Shaping a three-helix minibinder against a bacterial nucleotidyl transferase domain

The most distinctive residue of this site was a phenylalanine near the target's N-terminus, an aromatic ring on a surface otherwise rich in arginine and lysine. The target was a bacterial polymerase nucleotidyl transferase domain-containing protein, and the binder was a 64-residue minibinder. All structures and binding effects described here were computed, and none was measured.

Target sequence: MGAPDFFRNVTGLNQINYRVDPNTFTMGGLGYGSYNAPRGIPQGLTKSQFDEAGSLIRSKTGHLGDDIVVQGSRAGGTAKATSDIDIGVRVSPDEFDGLVKARFGTPNPGSAKERTMLHAIQTGKIQAGEAGLRGLRRELQGKLGMDVDLSVIRRGGPFDQPPTIPVP

Starting binder: MTFAERLRRDFEELQRERPGLSEEAVRRILRRALYDYVVEMPDEEYEEFLRAARELFEAWRRRR

Folding the sequences together gives this model.
């Protein structure tokens, strides 16, 4: 996704707000299936699925370090059966800036690529496609049977928010 | 081929493989497509790409 105004102004497909508030948590807190936030397994996954996903992720993201978490409703226990799973590879600010430069280079001023890059810098979030991880996202979706939101996240930035469940 | 043509091909293939996608899923797929291609896409193809995404969504809705 580029900047929110970008989608709102051009395609009409901006009706879904990508900003999920990971701090929102209902008093009940429980989604479908077993409550598993204290057990370290995201809601709706088996341990075997989670271990397999972790192995796949780490096989493709070793150059980004080992700080990988599940976030969002499946980490918080408020997911529905149809919820995606939010997976973030957290990197230092310097590593984040390096990845932005490596992927976007120096876009032409005013271009869609530049606006998308600046949005990533502002939010501290690079989506899988922007990070060159589209194939990994697709493999994870196949293995888990659910939509996957895969991103690289600047540690300490706006999207580095609890609750989180470490990926094994 | 252009990125718009690639989007049309990929979306049509997806629909054949997964008939019955919800409107929410289709919106998510088409929005995500920009992120999938934005790093590679030449600037001059951008407007046609967005037009293709809108046209694909509208055509999909009419067939619902």
């Amino acid at each position: 996704m580029g900047a929110p105004d970008f989608f709102r102004n051009v395609t009409g497909l901006n009706q879904i707000n990508y900003r999920v508030d990971p701090n929102t948590f209902t008093m009940g807190g429980l989604g479908y299936g077993s409550y598993n936030a204290p057990r370290g397994i995201p809601q709706g996954l088996t341990k075997s699925q989670f271990d397999e996903a972790g192995s796949l992720i780490r096989s493709k993201t070793g150059h980004l370090g080992d700080d990988i978490v599940v976030q969002g409703s499946r980490a918080g226990g408020t997911a529905k059966a149809t919820s995606d799973i939010d997976i973030g590879v957290r990197v230092s600010p310097d590593e984040f800036d390096g990845l932005v430069k490596a992927r976007f280079g120096t876009p032409n001023p005013g271009s869609a690529k530049e606006r998308t890059m600046l949005h990533a810098i502002q939010t501290g979030k690079i989506q899988a496609g922007e990070a060159g991880l589209r194939g990994l996202r697709r493999e994870l979706q196949g293995k888990l049977g659910m939509d996957v939101d895969l991103s690289v996240i600047r540690r300490g930035g706006p999207f580095d928010q609890p609750p989180t469940i470490p990926v094994p | 081929m252009t990125f718009a043509e690639r989007l049309r091909r990929d979306f049509e293939e997806l629909q054949r493989e997964r008939p019955g996608l919800s409107e929410e899923a289709v919106r998510r797929i088409l929005r995500r497509a920009l992120y999938d291609y934005v790093v590679e896409m030449p600037d001059e193809e951008y407007e046609e790409f967005l037009r293709a995404a809108r046209e694909l969504f509208e055509a999909w809705r009419r067939r619902r």

That phenylalanine was F7. In the starting model, binder helix 2 laid R31, L34 and Y35 against it and continued past the target's R134 and R137 toward K113 and T116. Helix 3 added contacts with target F6, N108 and A112. Each candidate was compared with the template, meaning the best design so far. Substitutions always refer to the binder.

The first candidate combined R32A, Y35I and D36E in helix 2 and was a far poorer predicted binder. R32 had hydrogen-bonded to target Q141 and the V148 backbone, Y35 had rested against target F7, T116, Q127 and E130, and D36 had paired with target R137. No reliable pose emerged, so the new contacts were unknown and no single substitution could be blamed.

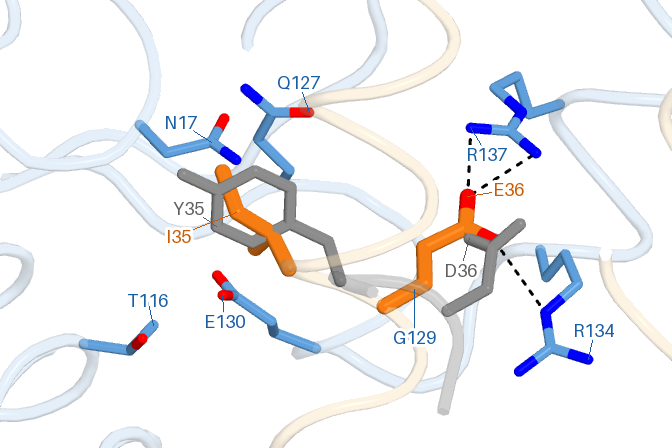
Y35I and D36E near target T116, Q127, E130, R134 and R137, with old side chains in gray, new ones in orange and target residues in blue. Only one of the repeated predictions is pictured each time, with dashes for its possible hydrogen bonds; the text counts only contacts that most of the models share.

D36S alone was also expected to hurt badly. The aspartate had lain against target R134 and formed a salt bridge with R137, whereas the serine variant could not be placed with confidence. Serine is small and neutral, so the likely problem was losing a negative charge between arginines, especially with the binder's own R32 close by.

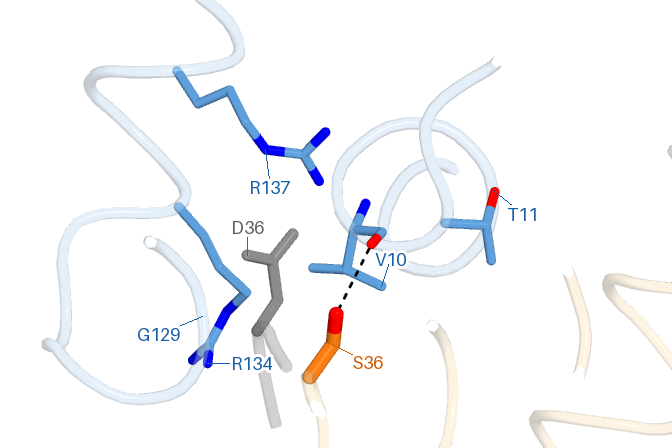
D36S with target R134 and R137.

Together, R27E, R31H and R54L left predicted binding about the same. In helix 2, R31 had leaned on target F7 and Y18, while histidine only grazed F7. The faint contacts of R27 with target G12 and L13, and of helix 3's R54 with target V10, disappeared. The pose moved and binder R32 lost its hydrogen bond to target V148, yet these arginines seemed replaceable.

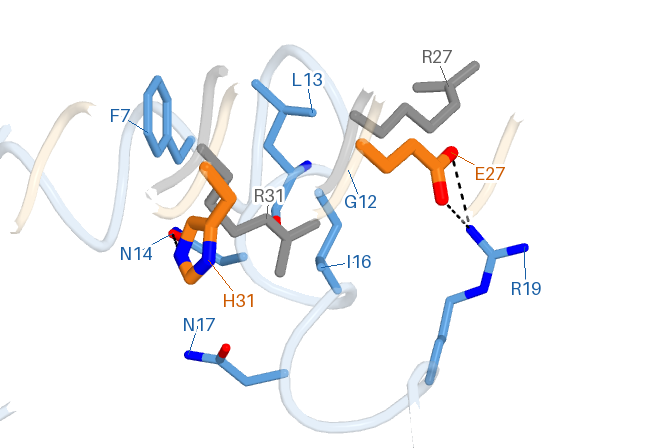
R31H and R27E near target F7, G12 and L13.

L14E, in helix 1, gave a better predicted binder. The leucine had made no lasting contact with the target, but glutamate formed a salt bridge with target R138. A carboxylate suits this arginine-lined helix, and the new pairing apparently outweighed lost packing between binder L34 and target F7 and between binder Y37 and target R134. This candidate became the template.

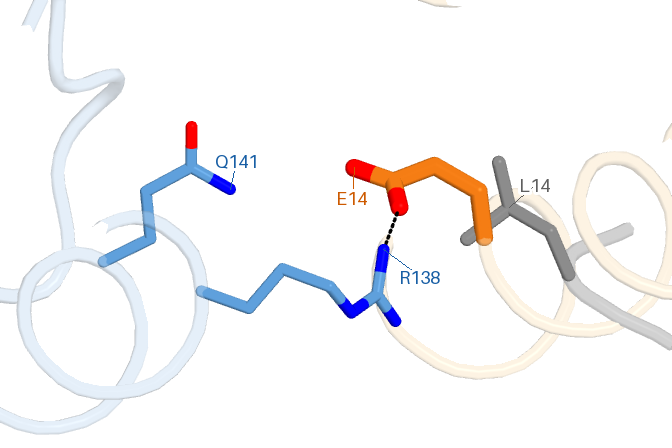
L14E with target R138 and Q141.

The combination of V38I, V39T and E47R was expected to help. At the end of helix 2, V38 had touched target K113 and T116, and the larger isoleucine reached A112 as well. T39 kept valine's packing against target R103, F104 and E130 and added a hydrogen bond to R103, as a similarly shaped side chain with a hydroxyl can. Position 47 in helix 3 stayed off the target, and binder L34 regained target F7. The credit could not be divided, and all three substitutions entered the template.

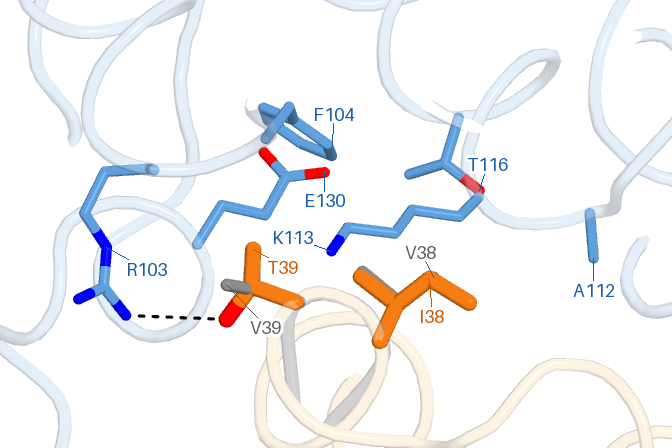
V39T and V38I among target R103, F104, A112, K113 and T116.

With R27Q, Y35T and D43H, the design became a much poorer predicted binder. T35 retained target Q127 and E130 but lost the tyrosine's reach to F7 and T116. Q27 gave up arginine's contacts with target T11 and L13 and merely brushed F6, while H43, in helix 3, lost aspartate's hydrogen bond to target N108. The pose also shifted. Removing the aromatic ring was a plausible cause, although it was never tested alone.

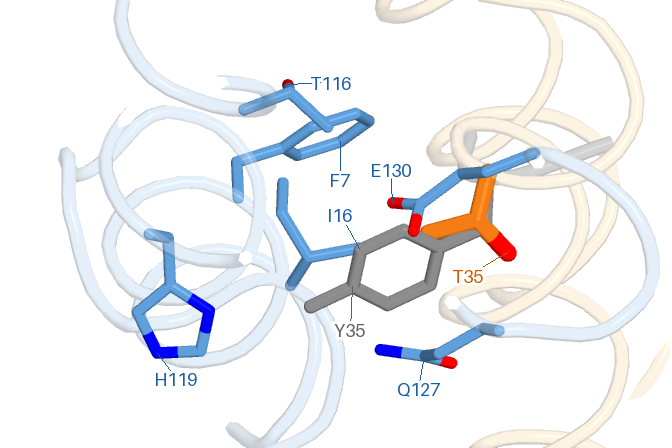
Y35T near target F7, T116, Q127 and E130.

L50M was expected neither to help nor to hurt. Leucine in helix 3 had rested on target F6, and methionine settled on neighboring F7 instead. This probably traded one hydrophobic contact for an equivalent one, and gains elsewhere, including a salt bridge from binder E17 to target R138, brought no clear advantage.

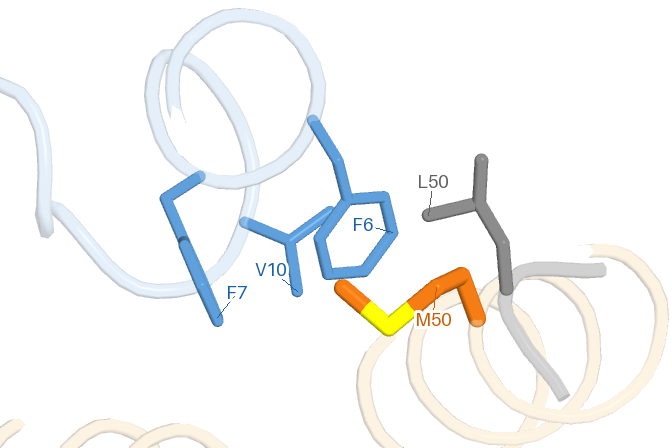
L50M beside target F6, F7 and V10.

Predicted binding also held steady with R31M. Both side chains lay against target F7, and binder F49 joined them on that ring in the variant. The aliphatic stem of arginine, which methionine can mimic, seemed sufficient here without the charge.

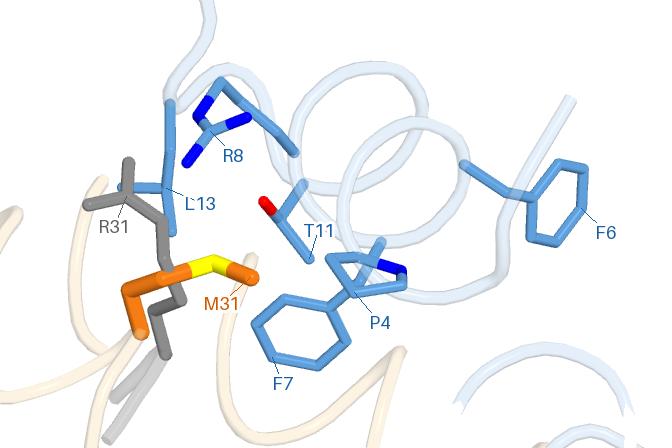
R31M near target F7, T11 and L13.

A candidate carrying R31A, I38L and D43L was expected to hurt severely. In the template, R31 had touched target F7, I38 had fitted against target A112, K113 and T116, and D43 had hydrogen-bonded to target N108. The variant had no dependable pose. Shortening one side chain, rebranching another and removing a polar group could each have contributed.

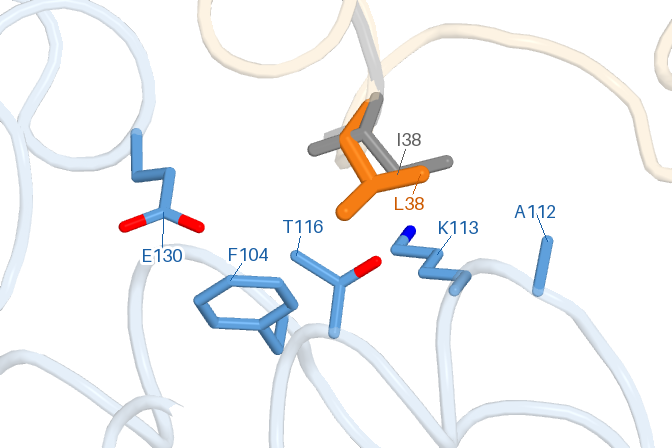
I38L, laid onto the template's pose, near target A112, K113 and T116.

I38S by itself made a far poorer predicted binder. Of isoleucine's partners on the target, serine kept T116 but lost A112 and K113, and a new salt bridge from binder E17 to target R138 did not compensate. Since valine had also served here, the spot appeared to need a branched hydrophobic group to cover the alanine and the lysine's carbon chain.

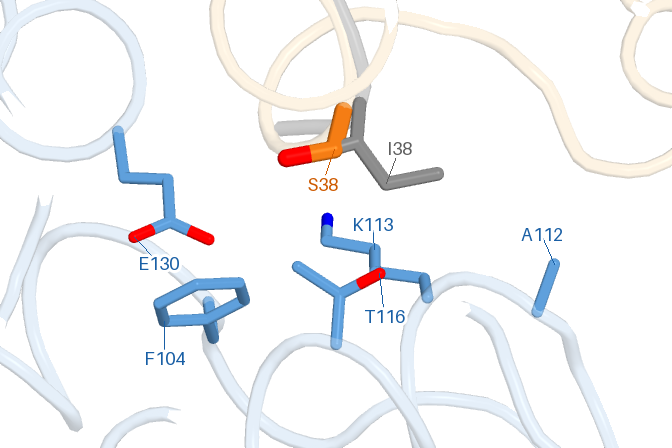
I38S with target A112, K113 and T116.

Reversing a charge with R18E made little difference to predicted binding. R18, in the loop after helix 1, had formed a salt bridge with target D147, and glutamate made no stable contact. Binder R32 took up the pairing with D147, which may have cushioned the change, although binder D10 and D36 lost their salt bridges to target R134.

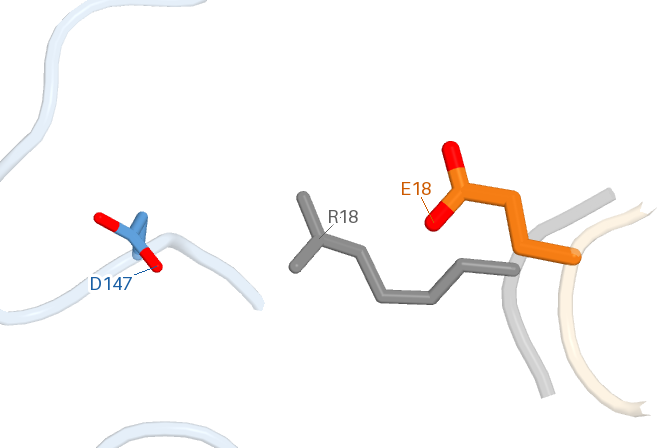
R18E and target D147.

A33G, in helix 2, produced a better predicted binder and became the template. Neither alanine nor glycine touched the target consistently. Nearby, binder R32 exchanged its hydrogen bond to target Q141 for a salt bridge with D147, binder R18 packed against D147, and binder D36 lost its salt bridge to target R137. Glycine usually destabilizes a helix, and these mixed changes did not clearly explain the gain.

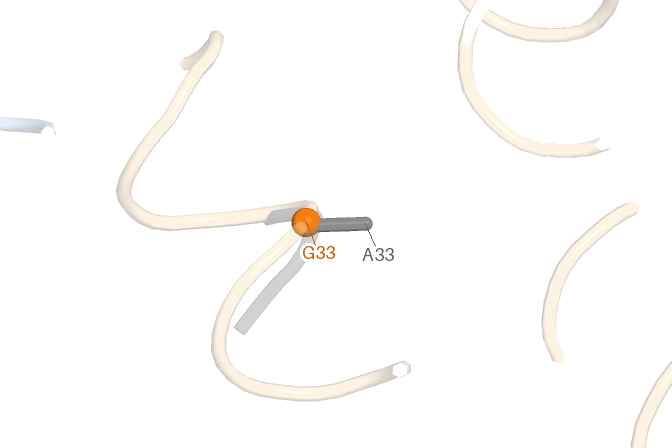
A33G, with no target residue close enough to be drawn.

R54Q was an about equally good predicted binder. Arginine had lain on target F6, while glutamine moved to T11. Binder L34 and F49 also slipped off target F7, and binder R18 lost its salt bridge to target D147, suggesting some slack in these contacts.

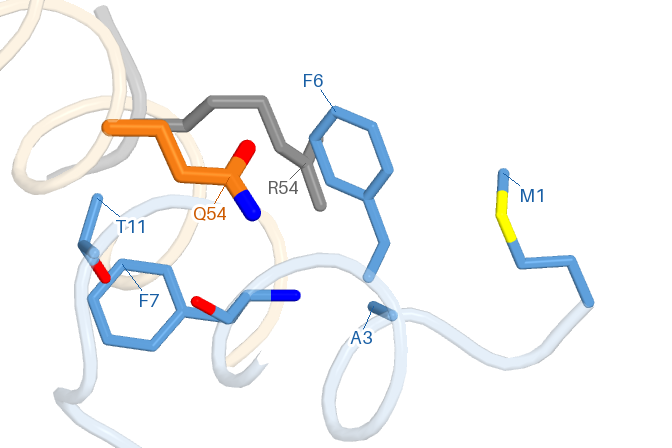
R54Q near target F6, F7 and T11.

The conservative R27K had no clear predicted effect. Arginine had hydrogen-bonded to the backbone of target N9 and V10, whereas lysine only skimmed L13. The pose shifted, taking binder L34, F49 and L50 off target F7, and the contacts did not explain why this cost so little.

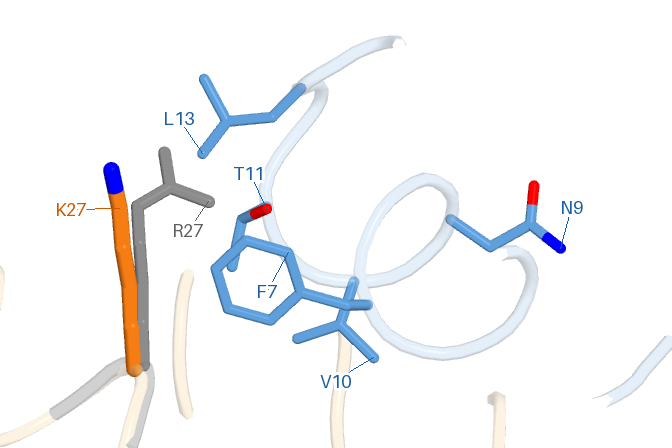
R27K near target N9, V10 and L13.

R54H likewise left predicted binding essentially unchanged. Histidine gave up arginine's contact with target F6 for a light touch on V10 and T11, and binder F49 left target F7. Like the glutamine result, this suggested that position 54 contributed little.

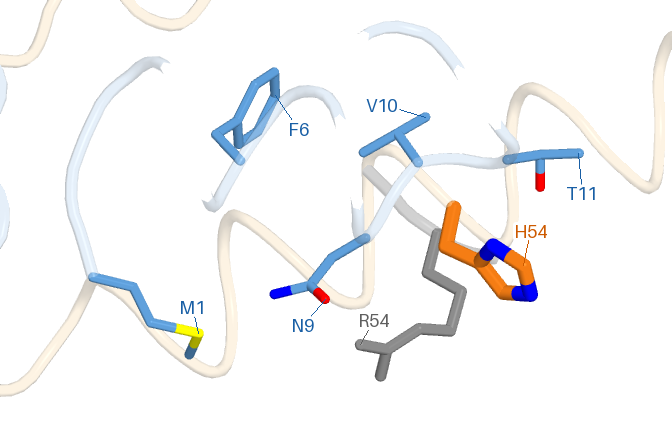
R54H near target F6, V10 and T11.

Lengthening an acid with D43E gave a comparable predicted binder. Aspartate's hydrogen bond to target N108 was replaced by glutamate packing on S111 and hydrogen-bonding to the A112 backbone. Either carboxylate could apparently find a hydrogen-bond donor at this edge of the site.

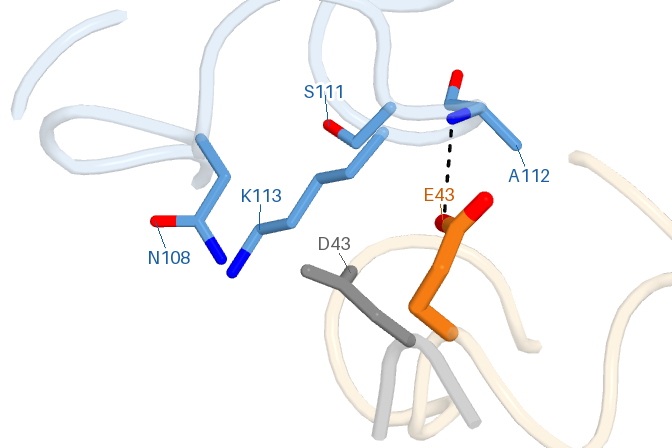
D43E with target N108, S111 and A112.

R27Y was expected to be roughly neutral. Tyrosine lost arginine's hydrogen bonds to the target N9 and V10 backbone and made only glancing contact with F7, while binder R32 let go of the target V148 backbone. With both lysine and tyrosine tolerated, the hydrogen bonds from position 27 looked dispensable.

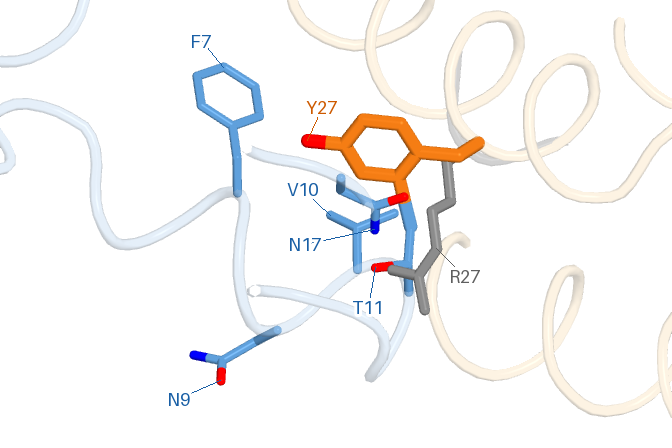
R27Y near target F7, N9 and V10.

Swapping isomers with L50I changed little in predicted binding. In this template, leucine spanned target A3, F6 and F7, while isoleucine kept just F6, and binder F49 and A53 also lost target F7. As with methionine, a hydrophobic side chain seemed enough, whatever its exact shape.

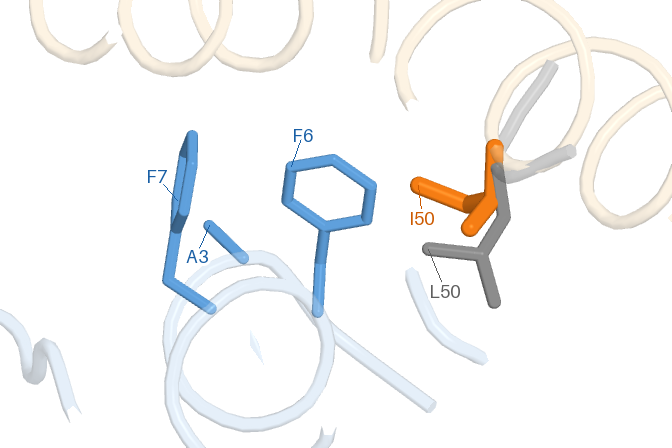
L50I beside target A3, F6 and F7.

E13M, L30M and L34E together yielded a much poorer predicted binder. E13 in helix 1 had formed a salt bridge with target R138. In helix 2, L30 had lightly touched target F7 and V10, and L34 had sat against F7. No trustworthy pose remained. Removing an acid from beside an arginine and placing one against a phenylalanine were both plausible causes, and they could not be separated.

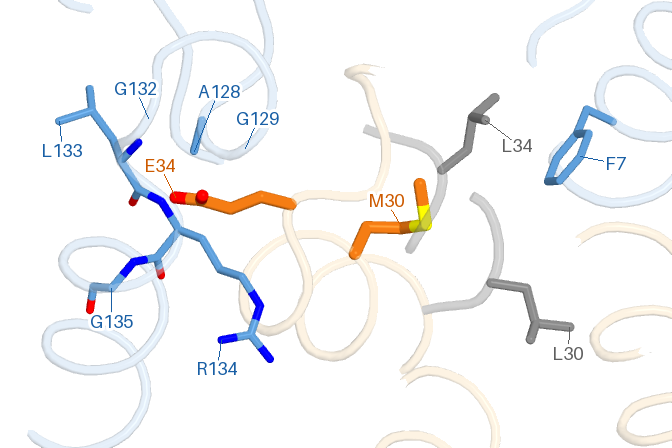
L34E and L30M, laid onto the template's pose, near target F7 and R134.

The best design overall carried L14E, A33G, V38I, V39T and E47R. It was a far better predicted binder than the starting design, and its interface was modelled with confidence.

Final binder: MTFAERLRRDFEEEQRERPGLSEEAVRRILRRGLYDYITEMPDEEYREFLRAARELFEAWRRRR

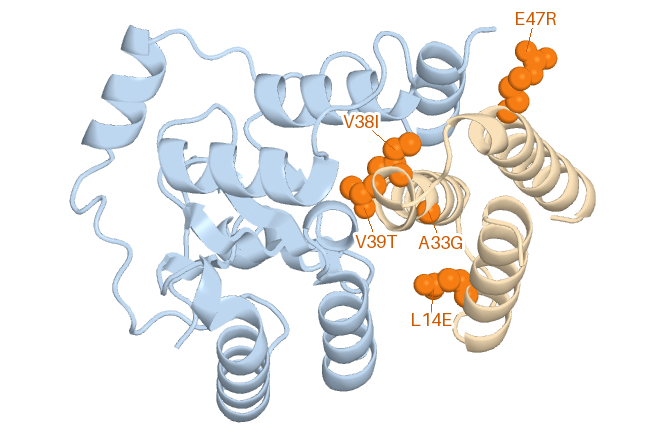
The final complex, with the target in pale blue, the binder in pale orange and side chains that differ from the start as orange spheres.

Overall, the predictions favored acids facing the target's R134, R137 and R138, supplied by binder D10, E13, E14 and D36, with the most direct evidence at 14 and 36. They also favored a branched hydrophobic residue at binder position 38 against target A112, K113 and T116. Threonine at 39 suited target R103, and tyrosine at 35 covered target T116, Q127 and E130, though neither was tested alone. Binder L34, Y46, F49 and L50 gave target F7 a hydrophobic surround, and binder R18, R28 and R32 paired with target D147. Glycine at 33 was favored for unclear reasons.

On the binder, positions 18, 27, 31 and 54 tolerated varied replacements, 43 accepted either acid, and 50 accepted other hydrophobic residues. The predictions argued most clearly against serine at 36 or 38 and, on the weaker evidence of combined substitutions, against shrinking Y35 or putting a charge at 34.